# A nanobody against a Micromonosporaceae carrier domain-containing protein

Target sequence: MTDVFHRVRRVIATVAKIPEADIKPENPVTGLANVDSIVLLEVVARTELELGIEIDEEALFGIATVGEFVTACEQQLAEDEKGDNDGTTTQAAPDRAAGDVLRA

Starting nanobody (VHH): QVQLQESGGGLVQAGGSLRLSCAASERLSSFIVMGWFRQGPGKEREFAAAITMLRGSTYYADSVKGRFTISRDNDKNTVYLQMNSLKPDDTAVYYCAADKGFPNFNVYDPKDYAYWGQGTQVTVSS

Predicted starting complex, target first:
């Protein structure tokens, strides 16, 4: 709980360029300075990378506050620990064609 | 000053196919979600399909599942709706919609989308 919040707060502060002290669990994510849709998507992406998780997008749509986002991260971490990394599939499956989304 | 421009509508026989395009005036990554709504004669505007910009997850109305496919091309700032096995009930004006808001967003609710195109008519004859 505290560790995930600290890491999320640091990501938000870095991406939005605001002090960590301004970021509290009760804050609406849309009420934070400099936070628009581009910043939010970057915060989600960096948080997922840092924690090694993939948050359910439907869970993201229901989130209003920083604390709720942290809870979603904690829930995903707990699910990943229970389920092992691929209880159903290995990501090296042949269905993934080389170069499928790598146009940049 | 976000602009969304639909194209690809027209007249098609039942069982046929059409592909709609929605060109955005901004990079698709500036939106959280884009989608298609439709309004048939005498009906309210209803959800058809949506795609998210974070992962490309897709959402469909039950009435179009298996027949319609939403996709995106980030390089062209364009979202597509491939419509197969068209039925007369699919006749409607199809609107592209997008939103930049994150919290409390209902992907199915047109009231939650801030940006709209002008619409393109799709007419399916029997």
């Amino acid at each position: 709980m505290t560790d995930v919040f600290h890491r999320v707060r640091r990501v938000i502060a870095t991406v939005a360029k605001i002090p960590e002290a301004d970021i509290k669990p009760e804050n609406p994510v849309t009420g934070l300075a400099n936070v628009d849709s581009i910043v939010l998507l970057e915060v989600v992406a960096r948080t997922e990378l840092e924690l090694g998780i993939e948050i359910d997008e439907e869970a993201l749509f229901g989130i209003a506050t920083v604390g709720e986002f942290v809870t979603a991260c904690e829930q995903q971490l707990a699910e990943d620990e229970k389920g092992d990394n691929d209880g159903t599939t290995t990501q090296a499956a042949p269905d993934r064609a080389a170069g499928d989304v790598l146009r940049a | 000053q976000v602009q969304l421009q639909e194209s690809g509508g027209g007249l098609v026989q039942a069982g046929g196919s059409l592909r709609l395009s929605c060109a955005a005036s901004e990079r698709l990554s500036s939106f959280i979600v884009m989608g298609w709504f439709r309004q048939g004669p005498g009906k309210e505007r209803e959800f058809a399909a949506a795609i998210t910009m974070l992962r490309g997850s897709t959402y469909y109305a039950d009435s179009v599942k298996g027949r319609f496919t939403i996709s995106r091309d980030n390089d062209k700032n364009t979202v597509y709706l491939q419509m197969n096995s068209l039925k007369p009930d699919d006749t409607a004006v199809y609107y592209c919609a997008a939103d930049k808001g994150f919290p409390n967003f209902n992907v199915y609710d047109p009231k939650d989308y801030a940006y709209w195109g002008q619409g393109t008519q799709v007419t399916v004859s029997s």

The site on the carrier domain-containing protein was largely helical, with a hydrophobic patch (L40, L41, V44, L60, F61) and several acidic residues (D36, E48, E57, E58). The starting binder placed CDR1 against target S37 and I38, CDR2 around E57, and CDR3 over L40, V44 and the backbone of F61.

Residues are numbered sequentially along each chain, without an antibody scheme. All structures and binding outcomes here were computed rather than measured.

## CDR3 and its neighbours around target F61

Trial 1, S57T with F102L, versus the starting design: predicted weaker. Binder S57 had hydrogen-bonded to target E57, and the ring of binder F102 had rested on target L40 and V44. The variant could not be placed reliably, so its contacts offered no explanation. The starting sequence remained the working design.

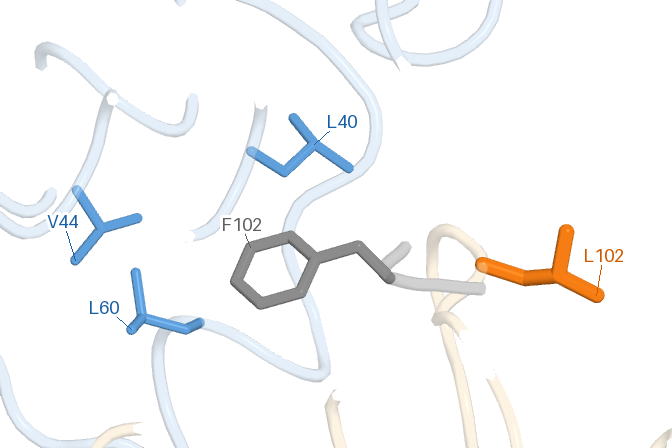
F102L overlaid on the earlier pose near target L40, V44 and L60, with the old side chain gray, the new one orange and target residues blue. Throughout, dashed lines are the polar contacts of just the one model drawn; the discussion ignores those that don't recur across predictions.

Trial 2 tested S57T with N104I. The verdict was a predicted loss. Binder N104 had made a backbone-to-backbone hydrogen bond with target F61, and no dependable pose emerged for the variant. Both trials so far shared S57T, whose extra methyl group might have disturbed the bond to target E57, but it was never tested alone.

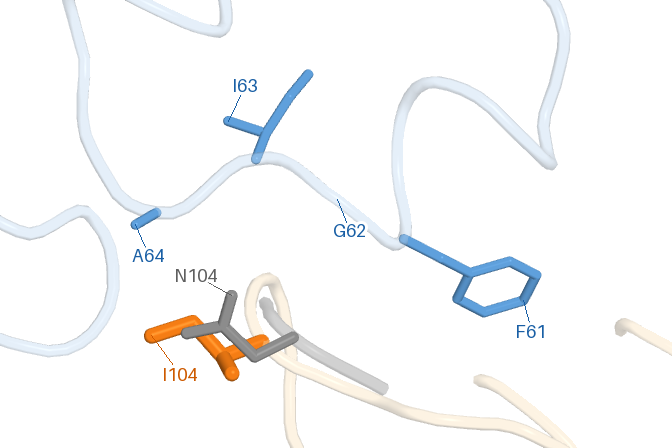
Binder N104I beside target F61, G62, I63 and A64.

In trial 3, the F31Q and F105W variant's predicted affinity was lower than the working design's. Binder F31 had only grazed target L41, while F105 had bonded to target F61 through the main chain. One phenylalanine became polar and the other bulkier, but without a trustworthy pose neither could be singled out.

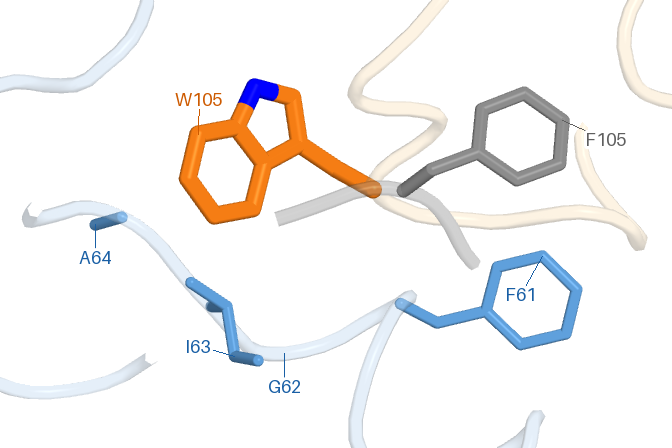
Binder F105W beside the target stretch from F61 to A64.

With T52S and F102L in trial 4, predicted binding improved over the working design. The smaller binder S52 kept the hydrogen bond to target E57 and the packing on F61, though it no longer packed against E57. Binder L102 gave up the ring's contacts with target L40 and V44 and formed a backbone hydrogen bond with F61.

The binder shifted, its S29 engaging target D36 and S37 as its S30 released S37 and I38. Since F102L had also appeared in trial 1, its effect may have depended on its partner. Both substitutions were carried forward.

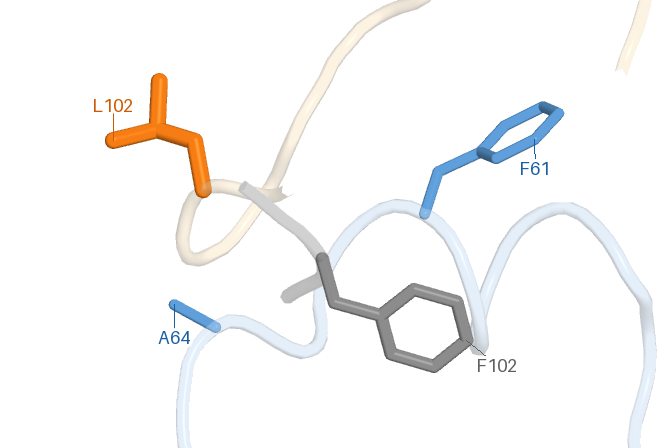
F102L near target F61 and A64, with the earlier binder overlaid on the new pose.

Trial 5, Y59L with L102F, versus the working design: predicted far weaker. Binder Y59 had hydrogen-bonded to target E57 and packed on F61, a double role that leucine, lacking a hydroxyl, could not fill. The reversion at binder 102 also restored a ring where the backbone met target F61. Either could have mattered, as the variant had no reliable pose.

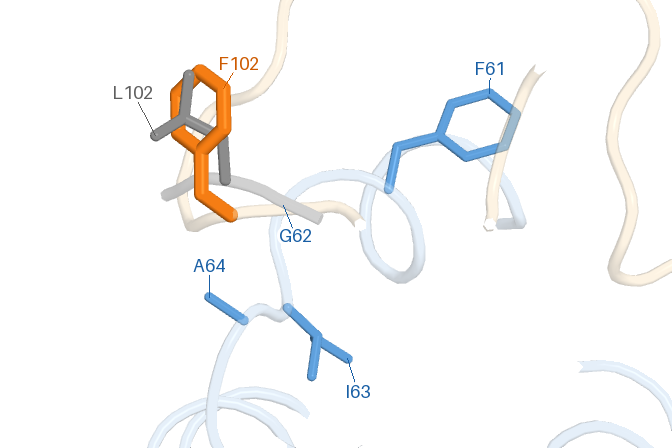
L102F overlaid on the earlier pose, near target F61, G62, I63 and A64.

## CDR2 at the hydrophobic patch, and the flanking loops

Trial 6 tested L54K with G56D. The verdict was a large predicted loss. Binder L54 had nestled against target S37, L40 and L60, and G56 had lain just within reach of target E57. No convincing complex was obtained. Plausibly, lysine brought a charge into a nonpolar patch while aspartate sat unfavorably near another acid.

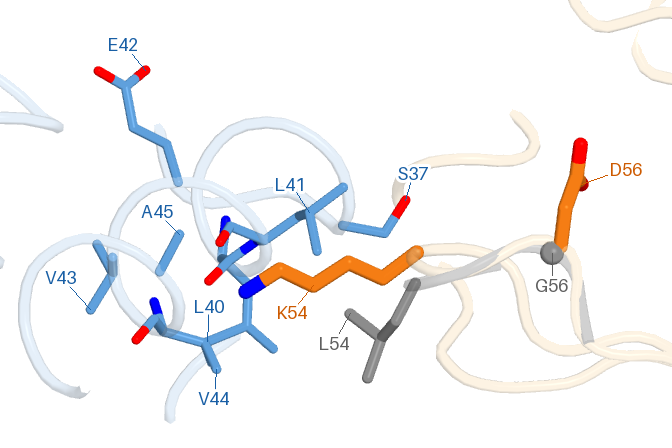
L54K and G56D overlaid on the earlier pose, near target S37, L40, L41 and V44.

In trial 7, the L54I and D109N variant's modelled affinity was higher than the working design's. Binder I54 kept target L60 and exchanged S37 and L40 for L41. Binder 109 had no persistent target contact before or after, so isoleucine's branched shape was the likelier cause, although it was not isolated. Both substitutions joined the working design.

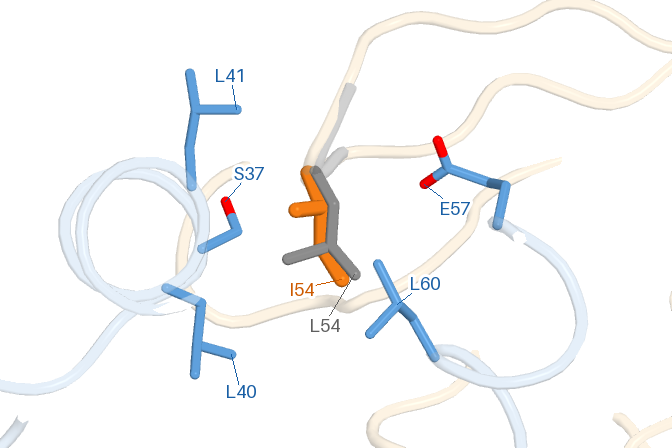
L54I among target S37, L40, L41 and L60, with the earlier binder overlaid on the new pose.

With G101D and Y108F in trial 8, predicted binding deteriorated. Binder G101 had brushed target F61, I63 and A64, whereas D101 made no lasting contact. Binder 108 traded a marginal contact with target E58 for packing on R96, outside the main site. The pose moved and binder S29 lost its hold on target D36 and S37, which may have outweighed gains elsewhere.

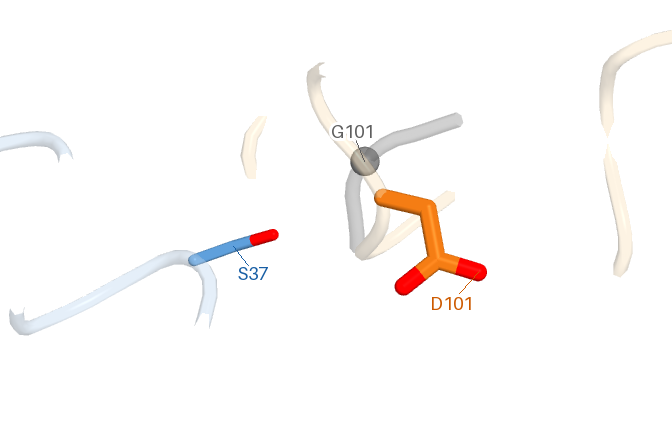
G101D and target S37, with the earlier binder overlaid on the new pose.

Trial 9, I54T with D112N, versus the working design: predicted much weaker. Binder I54 had packed on target L41 and L60, while binder D112 had no regular partner. The variant's placement was uncertain. Threonine is branched like isoleucine but smaller and polar, so it probably suited those leucines poorly.

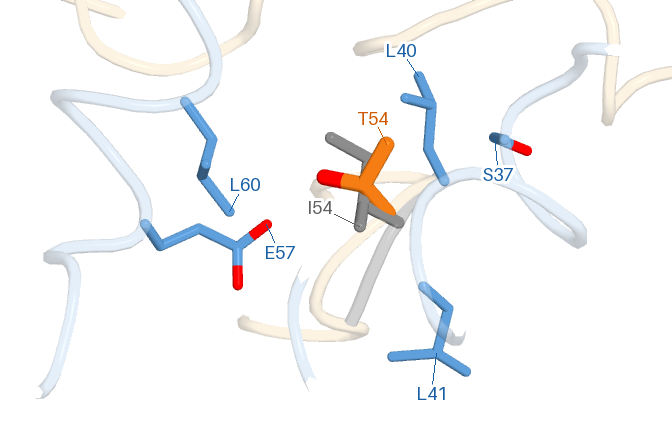
I54T overlaid on the earlier pose, among target L40, L41 and L60.

Trial 10 tested R27E with V107L. The verdict was a predicted loss. Reversing the charge at binder 27 removed a salt bridge to target D36, while binder L107 packed on target F61 as valine had. The binder shifted and its S29 again left target D36 and S37, suggesting that an acid near D36 unsettled CDR1.

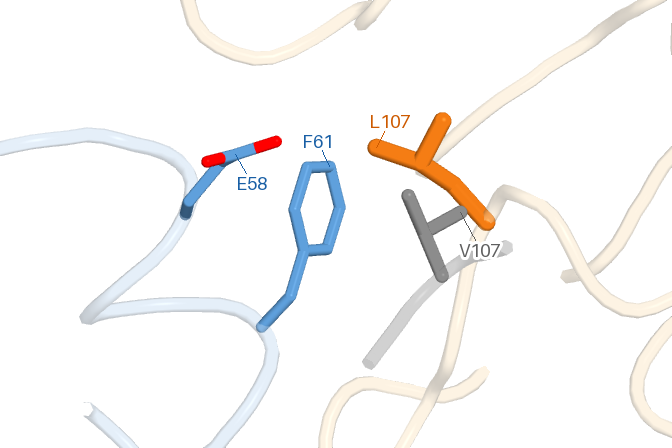
Binder V107L beside target E58 and F61.

In trial 11, the I54L and F105Y variant's expected affinity was lower than the working design's. Leucine at binder 54 lay on target S37 and L40 instead of L41 and L60. Binder Y105 only skimmed target F61, where phenylalanine had packed. The pose also moved, and poorer hydrophobic fit at either position could have contributed.

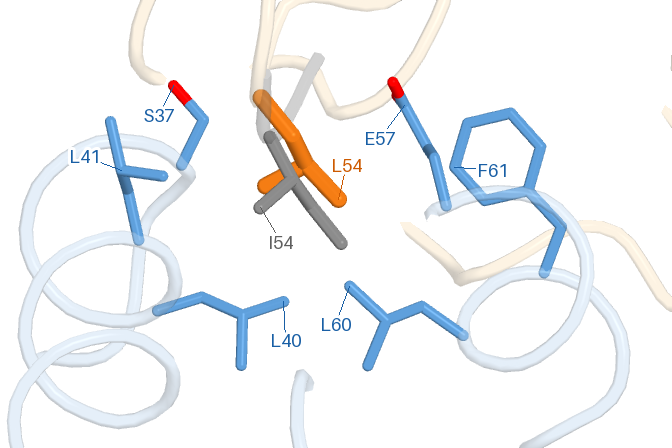
Binder I54L among target S37, L40, L41 and L60.

## The target's F61–G62 backbone and acidic edge

With N104I and F105R in trial 12, predicted binding improved greatly over the working design. Binder N104 had scarcely reached target G62, whereas I104 packed on F61 and bonded to its backbone. Binder R105 gave up the old ring's packing on target F61 and hydrogen-bonded to the backbone of G62. In the shifted pose, binder I32 and L102 gained contacts with target T30.

The pair seemed to divide the work, with isoleucine covering the aromatic ring and arginine supplying a polar bond. N104I had been part of a predicted loss in trial 2, so its partner or the intervening changes probably mattered. Both substitutions were kept.

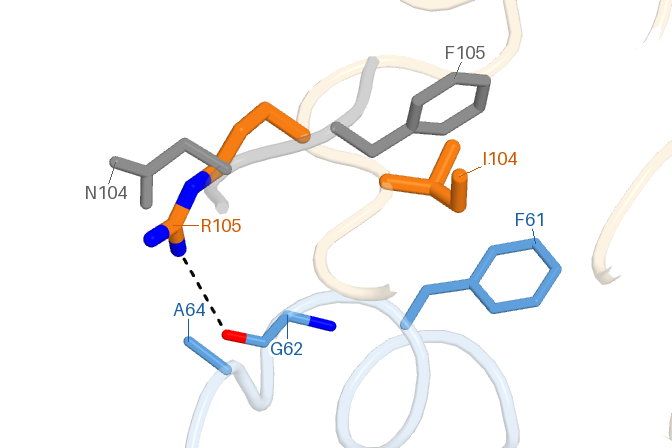
N104I and F105R near target F61, G62 and A64, with the earlier binder overlaid on the new pose.

Trial 13, S52H with G101P, versus the working design: predicted far weaker. Binder S52 had fitted against target E57 and F61, hydrogen-bonding to the former, and G101 had lightly touched target T30. Histidine may have been too large, or proline may have distorted CDR3, but there was no credible pose to check.

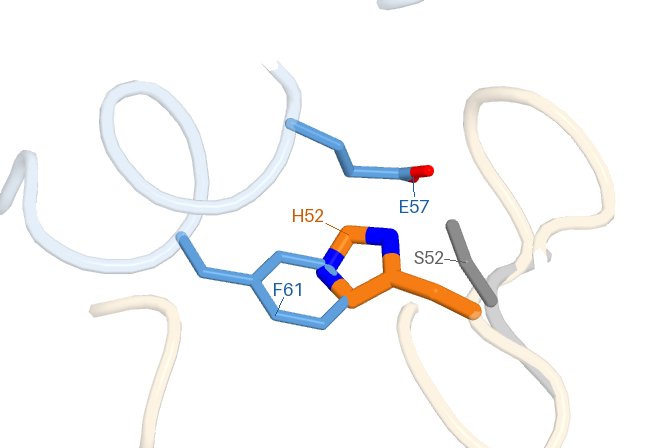
S52H overlaid on the earlier pose, beside target E57 and F61.

Trial 14 tested R55G with I104P. The verdict was a large predicted loss. Binder R55 had formed a salt bridge with target E48, bonded to the backbone of target I55 and packed on E57. Glycine retained only a main-chain bond to E57. Binder P104 lost both the packing and the backbone bond with target F61, consistent with proline's lack of an amide hydrogen.

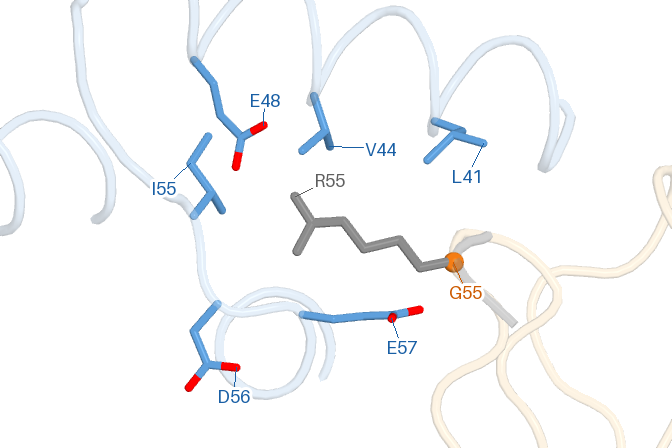
Binder R55G near target E48, I55, D56 and E57.

In trial 15, the S29Y and R55N variant's computed affinity was far lower than the working design's. Binder S29 had hydrogen-bonded to target D36 and S37 and packed on I38, in a spot that tyrosine might have crowded. Asparagine at binder 55, short and neutral, could not replace the salt bridge to target E48. The variant's own contacts could not be established.

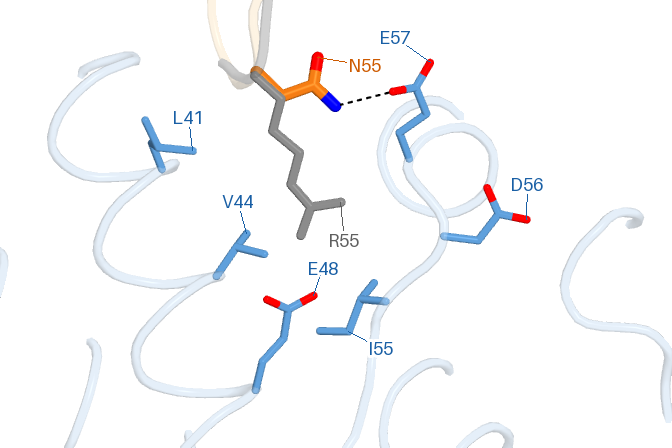
Binder R55N near target V44, E48, I55 and E57.

With I54L and R105L in trial 16, predicted binding deteriorated sharply. Leucine at binder 54 kept target L40 but exchanged L41 and L60 for S37 and F61, echoing trial 11. Binder L105, with no side-chain hydrogen-bond donor, lost the bond to target G62 and found no stable replacement. Both losses probably contributed.

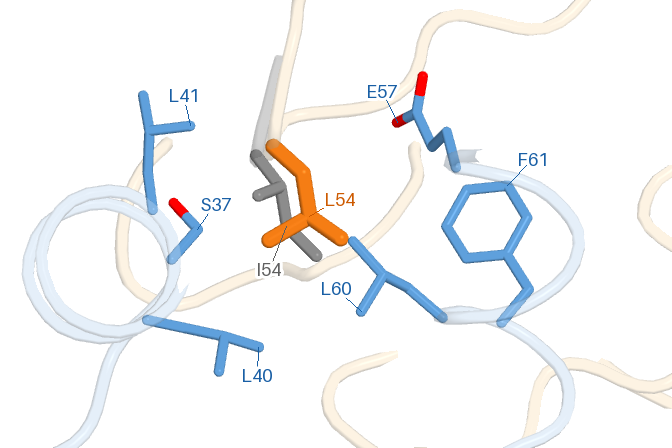
Binder I54L among target S37, L40, L41, L60 and F61.

## The whole interface

The best design came from trial 12 and carried T52S, L54I, F102L, N104I, F105R and D109N. It was predicted to bind far better than the starting nanobody, and its interface was modelled with confidence.

Final sequence: QVQLQESGGGLVQAGGSLRLSCAASERLSSFIVMGWFRQGPGKEREFAAAISMIRGSTYYADSVKGRFTISRDNDKNTVYLQMNSLKPDDTAVYYCAADKGLPIRNVYNPKDYAYWGQGTQVTVSS

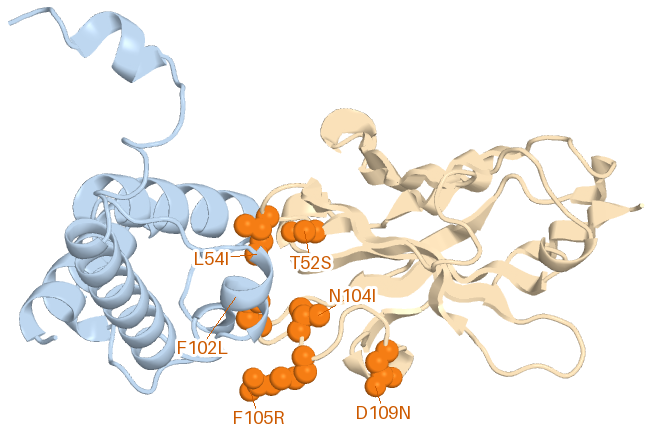
The final complex, with the target pale blue, the binder pale orange and side chains that differ from the start as orange spheres.

The predictions favored a binder that covered the hydrophobic patch and made polar bonds around it. In CDR2, that meant isoleucine at 54 against target L40, L41 and L60, and arginine at 55 reaching target E48. Small serines at binder 52 and 57 bonded to target E57, while binder Y59 laid an aromatic side chain on F61.

In CDR3, they favored aliphatic residues at 102 and 104 on target F61, a backbone at 104 able to hydrogen-bond, and arginine at 105 donating to the backbone of target G62. In CDR1, a small polar S29 held target D36 and S37, and hydrophobic I32 packed on target T30, S37 and F61.

The predictions disfavored charged or polar residues at binder 54, and leucine there fared worse than isoleucine. They also disfavored acids near target D36 or E57, bulky residues at binder 29 or 52, proline at 101 or 104, and removal of the arginine at 55 or 105. Every trial changed two residues, so each single-position preference remained an inference.